# Fitting a helical minibinder to SsgA

The target is SsgA, a Streptomyces-type sporulation and cell division protein from Streptacidiphilus, and the sequence used may be one domain of it.

Target sequence: MANKTPTLRCELTAVLITGPCRPARLDLRYDPDEGFTVVLRIRAAIEATEPLPTLWRLSRDLLDEGLHVPTGIGDVRVRPLSDDWTLIERLAPDVRAVLVVGAADLRHFLGETFRLVPRGEDGCTVDWDAALRSLEA

The site is mostly β-strand, with nonpolar side chains such as V15, I17, L81, W85 and V100. Around them lie the G19–P20–C21 loop, the A45–I46 loop and several arginines, including R79 and R96.

Starting binder: MPSESIVERLADFIRRYIEVYRQREEAKRAGDEELEEELLERLREMGGEEGEVLQELLDEHWEEIEAALQ

Predicted complex (target, then binder):
Amino acid sequence: MANKTPTLRCELTAVLITGPCRPARLDLRYDPDEGFTVVLRIRAAIEATEPLPTLWRLSRDLLDEGLHVPTGIGDVRVRPLSDDWTLIERLAPDVRAVLVVGAADLRHFLGETFRLVPRGEDGCTVDWDAALRSLEA
Amino acid sequence: MPSESIVERLADFIRRYIEVYRQREEAKRAGDEELEEELLERLREMGGEEGEVLQELLDEHWEEIEAALQ
């Protein structure tokens, strides 16, 4: 098994709304080799009496667009609530959940992903310049 | 356009809620078990009643967005 390339990670505090509100810890991950996707792992920030949704795989482009305007793909909706907050909603037949995330924190994380894999390059896993350099090393 | 009052109410609630959560985490790190427990109960009170109201408001807002996307 080849060594995994480094992923970008950060941890944020968020509010999860599934009826009641609960504080949540979000572990955001971005793997450049799966450059279309941001992975959110959702964990309880305080003891909870009911299960939480644990893993969301979201389009990077959807999250980026949703920082600025209401948008959606499939059962996911993303929108700004205010200058300070972004809403991320999953609309499934048996569950509806809303995450409220700090807008600046999400923007910063996405900015780091765009430094690593620029817009429009997340569908190409081959970097011809890097491949040529690897032949030299 | 959605009322600014609704957006302000939601944003104000989220700000207050996160502040109480942060205070609870500080109390936990400081070993102040009495304050930690008080703040946990406050989070449960805030989250139970206001969470359902917030969900209803968010549902109405998303219906407007879905209709506009038709």
């Amino acid at each position: 098994m080849a060594n995994k390339t480094p992923t970008l990670r950060c941890e944020l505090t968020a509010v999860l709304i599934t009826g009641p509100c609960r504080p949540a810890r979000l572990d955001l991950r971005y793997d450049p080799d799966e450059g279309f996707t941001v992975v959110l792992r959702i964990r309880a920030a305080i003891e909870a009496t009911e299960p939480l949704p644990t893993l969301w795989r979201l389009s990077r482009d959807l999250l980026d667009e949703g920082l600025h305007v209401p948008t959606g793909i499939g059962d996911v909706r993303v929108r700004p609530l205010s200058d300070d907050w972004t809403l991320i909603e999953r609309l499934a037949p048996d569950v509806r959940a809303v995450l409220v995330v700090g807008a600046a924190d999400l923007r910063h994380f996405l900015g780091e992903t765009f430094r690593l894999v620029p817009r429009g390059e997340d569908g190409c896993t081959v970097d011809w310049d890097a491949a040529l350099r690897s032949l030299e090393a | 356009m959605p009322s600014e009052s609704i957006v302000e109410r939601l944003a104000d609630f989220i700000r207050r809620y996160i502040e109480v959560y942060r205070q609870r985490e500080e109390a936990k790190r400081a070993g102040d078990e009495e304050l930690e427990e008080e703040l946990l109960e406050r989070l449960r009170e805030m989250g139970g009643e206001e969470g359902e109201v917030l969900q209803e408001l968010l549902d109405e807002h998303w219906e407007e967005i879905e209709a506009a996307l038709q």

This 70-residue binder begins with helix 1 against target V15, L81 and W85, and helix 2 running from target I46 past I17 to the arginines. All structures and binding effects here are computed, not measured, and may be mistaken. Each mutant is built on the current lead, the best design so far, and its changes are carried forward only if it takes over. Because changes come in groups, individual credit is an inference.

## Mutant 1: I14A, Y17L

The I14A/Y17L variant is predicted to bind better than the start and becomes the current lead. Binder A14 gives up target V15 but still meets W85 and V100. Binder L17 loses the tyrosine's hydrogen bond to the target C21 backbone, yet stays against V15, R22 and P23. Binder I18 now reaches target T13 and A14, suggesting that smaller side chains let helix 1 settle differently.

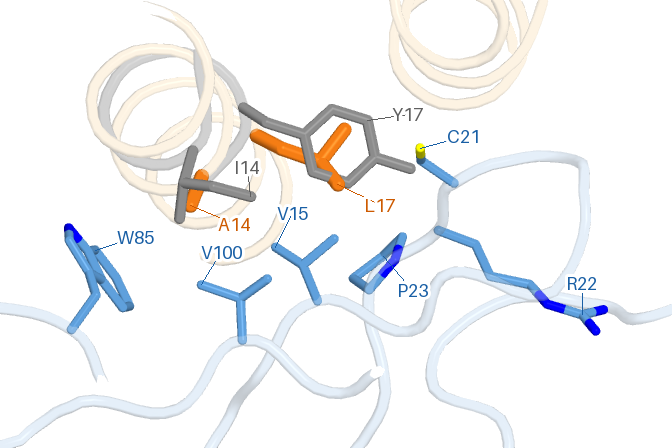
Y17L and I14A near target V15, P23 and W85, with old side chains gray, new ones orange and target residues blue. In every panel, a dashed line is a polar contact in that particular model; only those that persist from model to model count as bonds in the text.

## Mutant 2: L40I, D59E, I65P

With L40I, D59E and I65P on the binder, predicted binding is down against the current lead. Binder E59 preserves the salt bridge to target R96, but binder I40 only grazes target I46. Proline probably disturbs helix 2, which would explain why neighbouring E66 loses its salt bridge to target R77.

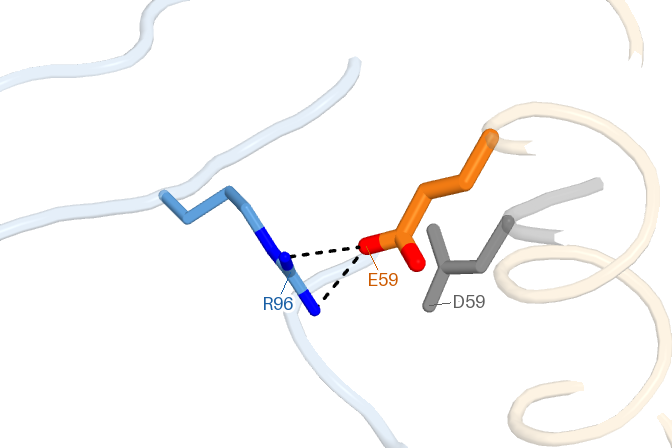
D59E beside target R96.

## Mutant 3: I18V, E25I, E66A

In this model, I18V, E25I and E66A appear to leave the binder far worse at binding, with no reliable placement. Valine shortens the side chain that covered target T13, A14, V15 and W85, while alanine cannot pair with target R77. Either loss could matter; binder E25 had no lasting target contact.

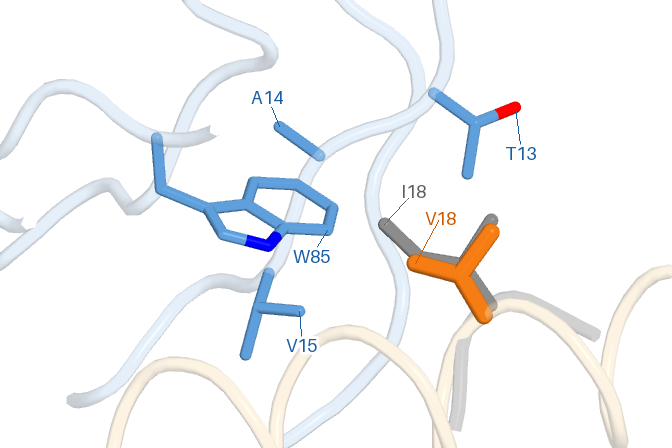
I18V with target T13, A14, V15 and W85.

## Mutant 4: I18Y, G51V

The I18Y/G51V variant seems, by prediction, to bind far less strongly than the current lead, and its position becomes uncertain. Tyrosine may be too bulky for the isoleucine's place by target V15 and W85. Valine also adds a branched side chain where binder G51 skimmed target C21.

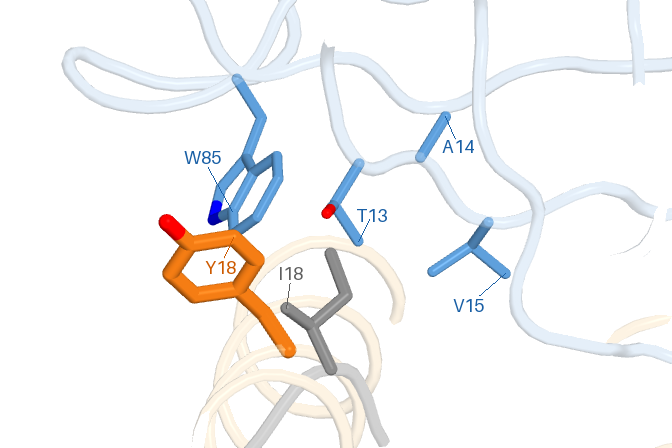
I18Y with target T13, V15 and W85.

## Mutant 5: F13H, R24F, Q55M

The F13H/R24F/Q55M variant is expected to bind worse. Binder F24 packs against target I46, and binder M55 extends from target I17 to T18 and R96. However, the more polar histidine scarcely meets target C21, where F13 sat, and binder L43 leaves target P23. Those losses may outweigh the gains.

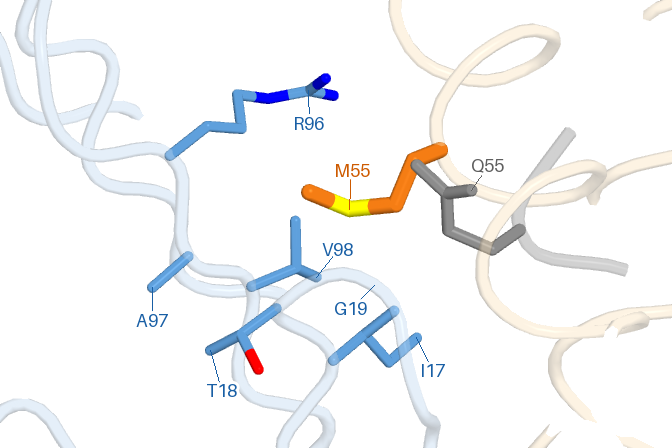
Q55M among target I17, T18 and R96.

## Mutant 6: A11K, R44K, G47T

For A11K, R44K and G47T, computed binding is up, making this the current lead. Binder K11 lies against target L81, S82 and W85, which alanine only brushed; lysine's hydrocarbon stem plausibly suits that surface. Binder T47 trades glycine's backbone hydrogen bond with target C21 for packing against C21 and R22. Binder K44 drops the arginine's hydrogen bond to the target E47 backbone, while the binder's own R22 gains a salt bridge to target D105.

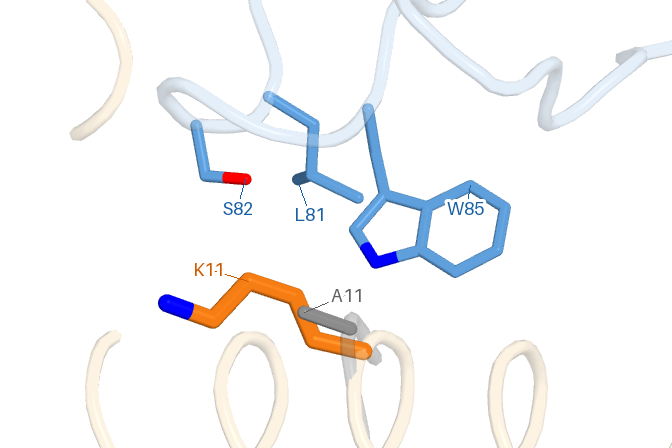
A11K beside target L81, S82 and W85.

## Mutant 7: L40V, W62E, Q70W

As modelled, L40V, W62E and Q70W appear to weaken binding. Binder W70 spreads over target P70, R77, V78 and R79 and hydrogen-bonds to E89. But binder V40 no longer holds target I46, and binder E62 replaces tryptophan's packing on target R96 and V98 with a salt bridge to R96. Binder L10 and L69 also leave target L81, so the new contacts apparently cost more valuable ones.

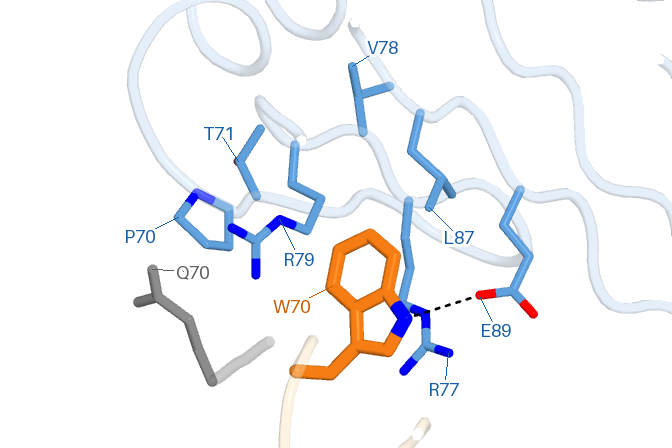
Q70W near target P70, R77, R79 and E89, with the old binder laid onto the new pose.

## Mutant 8: L10A, R15F, I18F

The calculation suggests that L10A/R15F/I18F binds far less strongly than the current lead, without a dependable pose. Alanine removes most of the side chain touching target L81 and V100, and F18 may crowd target V15. Binder R15 only brushed target W85, so the ring's effect there is unclear.

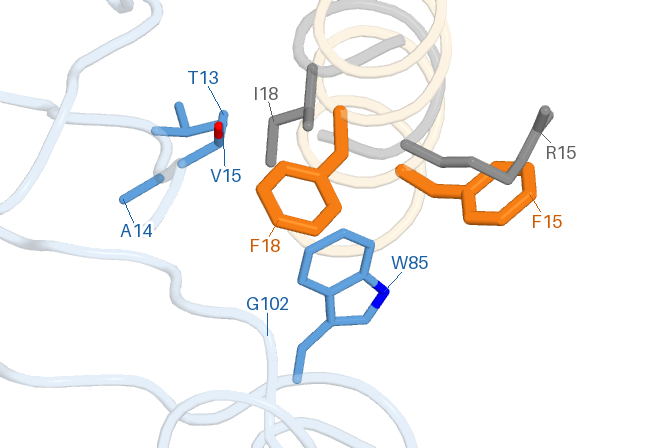
I18F and R15F near target V15 and W85.

## Mutant 9: A14Y, Y21I, L69E

The A14Y/Y21I/L69E variant is predicted to bind far worse and finds no convincing seat. Tyrosine puts a large ring where a methyl group met target W85. Binder I21 removes the ring that spanned target T13, R25 and A45, and binder E69 puts charge where leucine touched target R79 and L81. Any could be responsible.

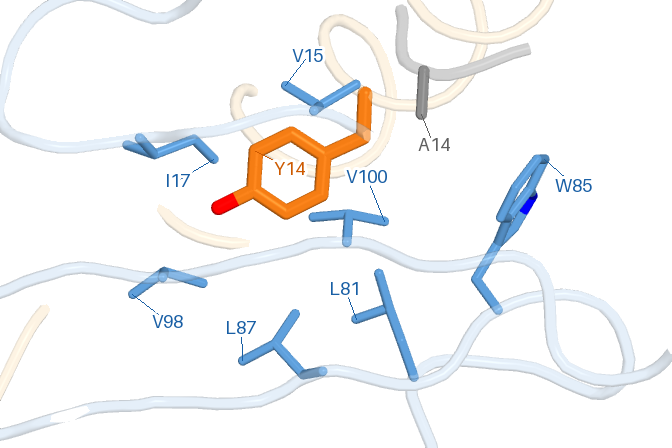
A14Y among target V15, W85 and V100.

## Mutant 10: L10M, A14S, L54D

With L10M, A14S and L54D, modelled binding is sharply down and the complex is poorly defined. Methionine reshapes the contact with target L81 and V100. Serine brings a hydroxyl to target W85, and aspartate replaces leucine against target C21. Shielding those polar groups from water is probably costly.

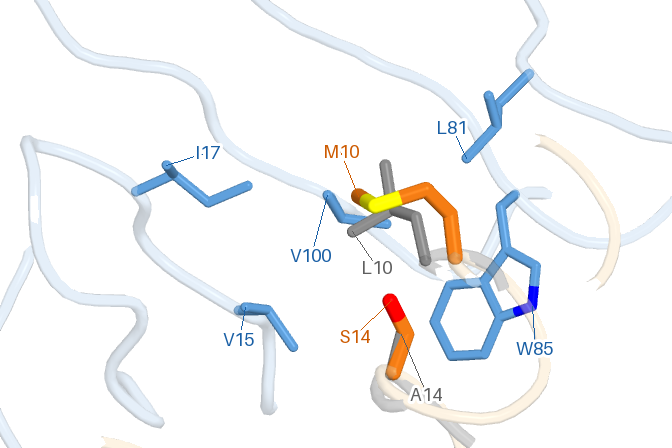
L10M and A14S near target L81, W85 and V100.

## Mutant 11: L17Y, D59N

In the model, L17Y and D59N leave the binder far worse at binding, with no trustworthy orientation. Tyrosine was accommodated in the starting design, but may no longer fit against target V15, R22 and P23 in the altered interface. Asparagine removes a charge near target R96, although binder D59 was making only marginal contact.

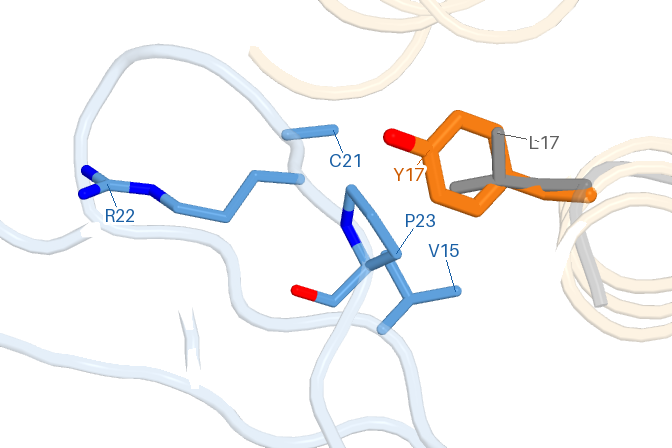
L17Y with target V15, C21, R22 and P23.

## Mutant 12: L10M, A14F, R24T

It seems that L10M/A14F/R24T is far weaker than the current lead in predicted binding, and its placement is unresolved. Phenylalanine may overfill the space beside target W85, while methionine alters the packing on target L81 and V100. Binder R24 hardly reached target I46, making its replacement a less likely cause.

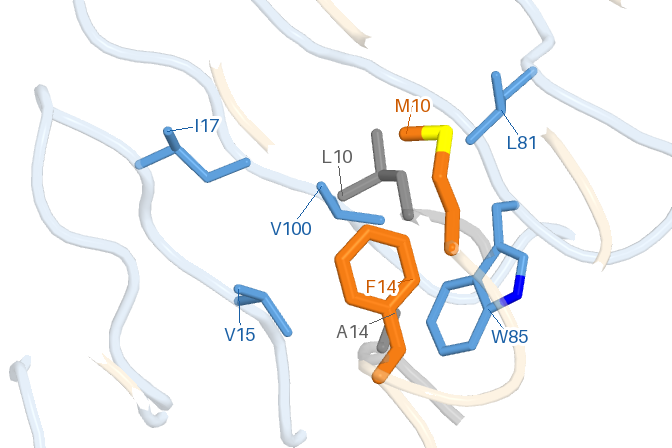
A14F and L10M near target L81, W85 and V100.

## Mutant 13: L17Y, W62Q

The L17Y/W62Q variant is computed to bind far worse, lacking a settled pose. Glutamine removes the broad ring lying on target R96 and V98. Still, L17Y has now accompanied a steep drop with different partners, which suggests that leucine suits target V15 and P23 better in this lead.

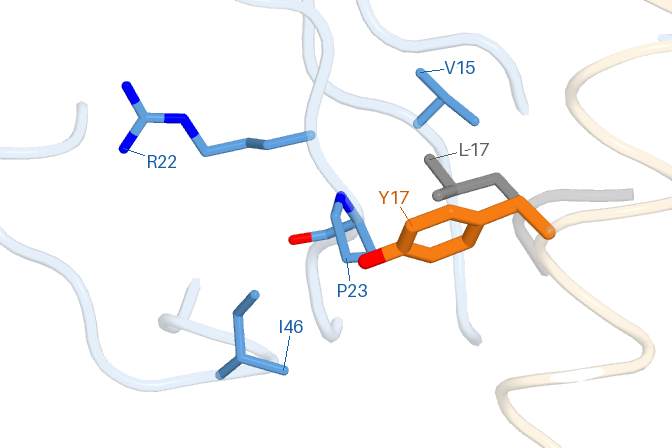
L17Y near target V15, R22 and P23, with the variant laid onto the earlier design's pose.

## Mutant 14: K11S, I18L, Q55F

For K11S, I18L and Q55F, expected binding is down. Binder L18 keeps isoleucine's partners and adds target P23, and binder F55 reaches target I17 as well as G19. Yet the short S11 only grazes target L81, S82 and W85, and the salt bridge from binder R22 to target D105 disappears. This fits a useful role for lysine's length, without isolating it.

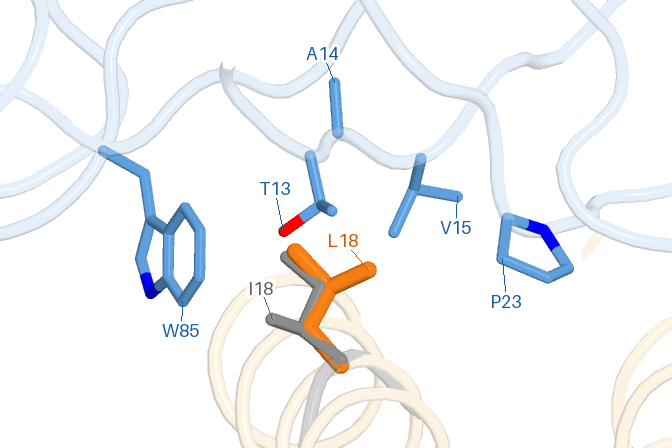
I18L among target T13, V15, P23 and W85.

## Mutant 15: L17K, L69M

In this model, L17K and L69M appear to weaken binding greatly, leaving no credible arrangement. Lysine brings positive charge to nonpolar target V15 and P23, next to target R22. That looks harsher than exchanging leucine for methionine against target R79 and L81.

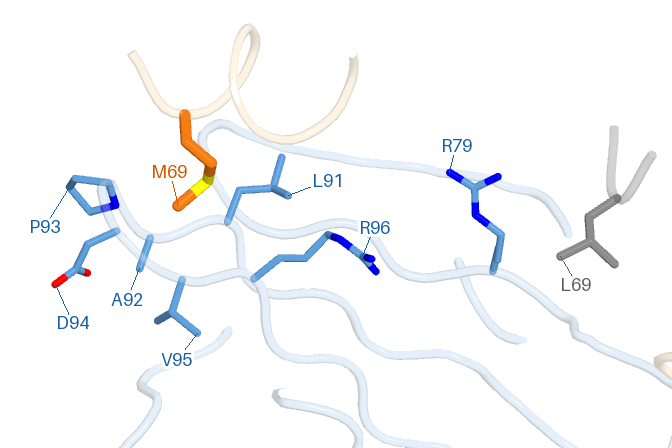
L69M near target R79 and R96, with the variant laid onto the earlier design's pose.

## Mutant 16: L10I, A14I, I18L

The L10I/A14I/I18L variant seems to bind far less strongly in the prediction, and the binder shifts. Binder I14 reaches target V100 as well as W85, but I10 only brushes target L81, and L18 loses target T13 and A14. Binder K11 also leaves target L81 and W85. All three positions remain nonpolar, so shape is the likely problem.

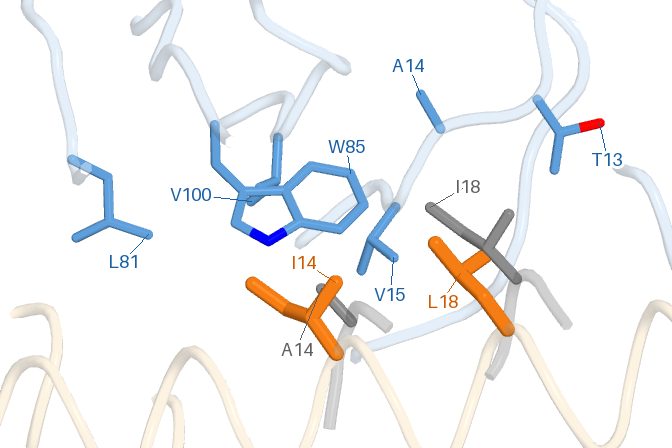
I18L and A14I near target V15, W85 and V100.

## Mutant 17: V7I, E52I, Q55H

The V7I/E52I/Q55H variant is predicted to bind better and becomes the current lead. Binder I7 keeps valine's contact with target L81. Binder I52 packs against target P20, whereas glutamate had no steady partner, and binder H55 extends from target G19 to P20. Binder G51 gains a backbone hydrogen bond with target C21. Covering the nonpolar proline ring plausibly secures this loop.

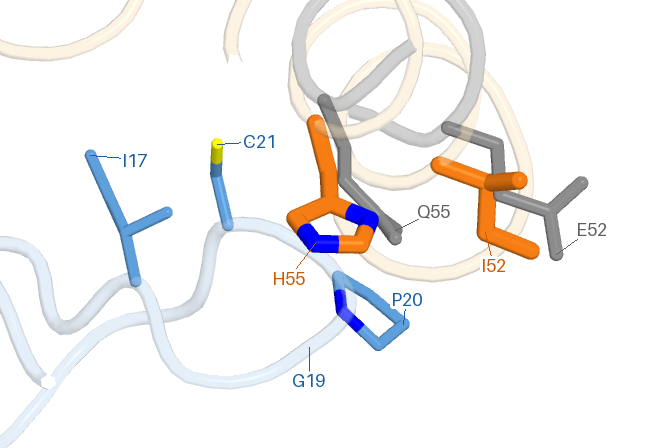
Q55H and E52I beside target G19, P20 and C21.

## Mutant 18: K11V, A14I, H55L

With K11V, A14I and H55L, computed binding is far below the current lead, and the pose is uncertain. Valine lacks lysine's reach along target L81, S82 and W85, and leucine removes the ring against target G19 and P20. Isoleucine at binder position 14, although accommodated in the starting design, may now crowd target W85.

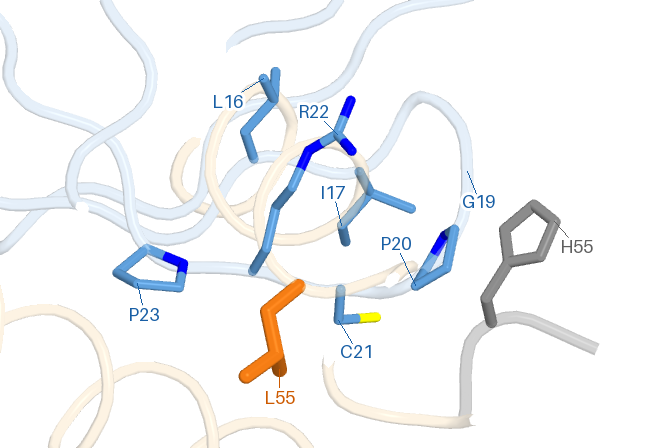
H55L near target G19 and P20, with the variant laid onto the earlier design's pose.

## Mutant 19: I7R, L17Q, W62Q

As modelled, I7R, L17Q and W62Q leave the binder far worse at binding, with no reliable docking. Arginine puts charge by target L81, Q17 brings an amide to target V15 and P23, and Q62 removes the ring covering target E89, R96 and V98. Each probably sacrifices useful nonpolar packing.

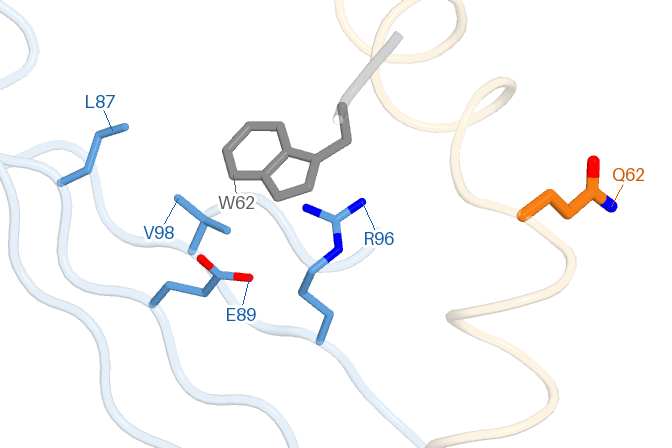
W62Q near target E89, R96 and V98, with the variant laid onto the earlier design's pose.

## What SsgA wants from a binder

The best design is mutant 17, carrying V7I, A11K, I14A, Y17L, R44K, G47T, E52I and Q55H. It is predicted to bind far better than the start, with a confidently modelled interface.

Final binder: MPSESIIERLKDFARRLIEVYRQREEAKRAGDEELEEELLERLKEMTGEEGIVLHELLDEHWEEIEAALQ

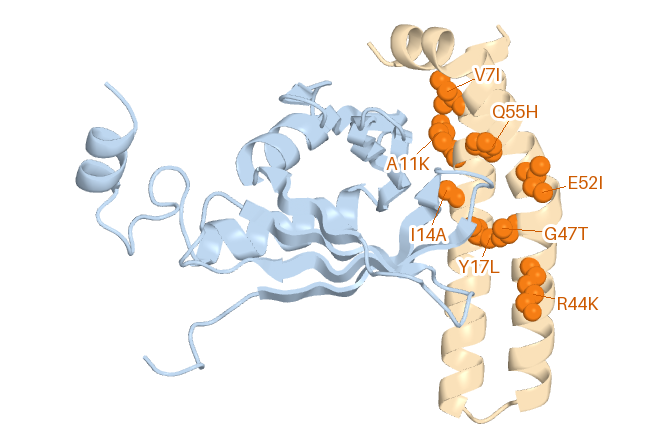
The final complex, with the target pale blue, the binder pale orange and side chains that differ from the start as orange spheres.

On helix 1, the predictions favor closely fitted, mostly nonpolar side chains. That means I7 and L10 against target L81, a long K11 along target L81–W85, and a small A14 facing target W85. Binder L17 and I18 cover target V15, while rings at positions 13 and 21 meet target C21 and T13 respectively.

On helix 2, they favor L40 against target I46 and T47 against target R22, with G51, I52, L54 and H55 holding the target's G19–C21 loop. Binder W62 covers target R96 and V98, and L69 meets target R79 and L81. Salt bridges join binder R22, D59 and E66 to target D105, R96 and R79 respectively.

The predictions argue against added bulk at binder position 14, aromatic or polar residues at 17, reshaping 10 or 18, removing the ring at 62, and proline within helix 2. Since these changes were all tested alongside others, the recurring patterns deserve more trust than any single substitution.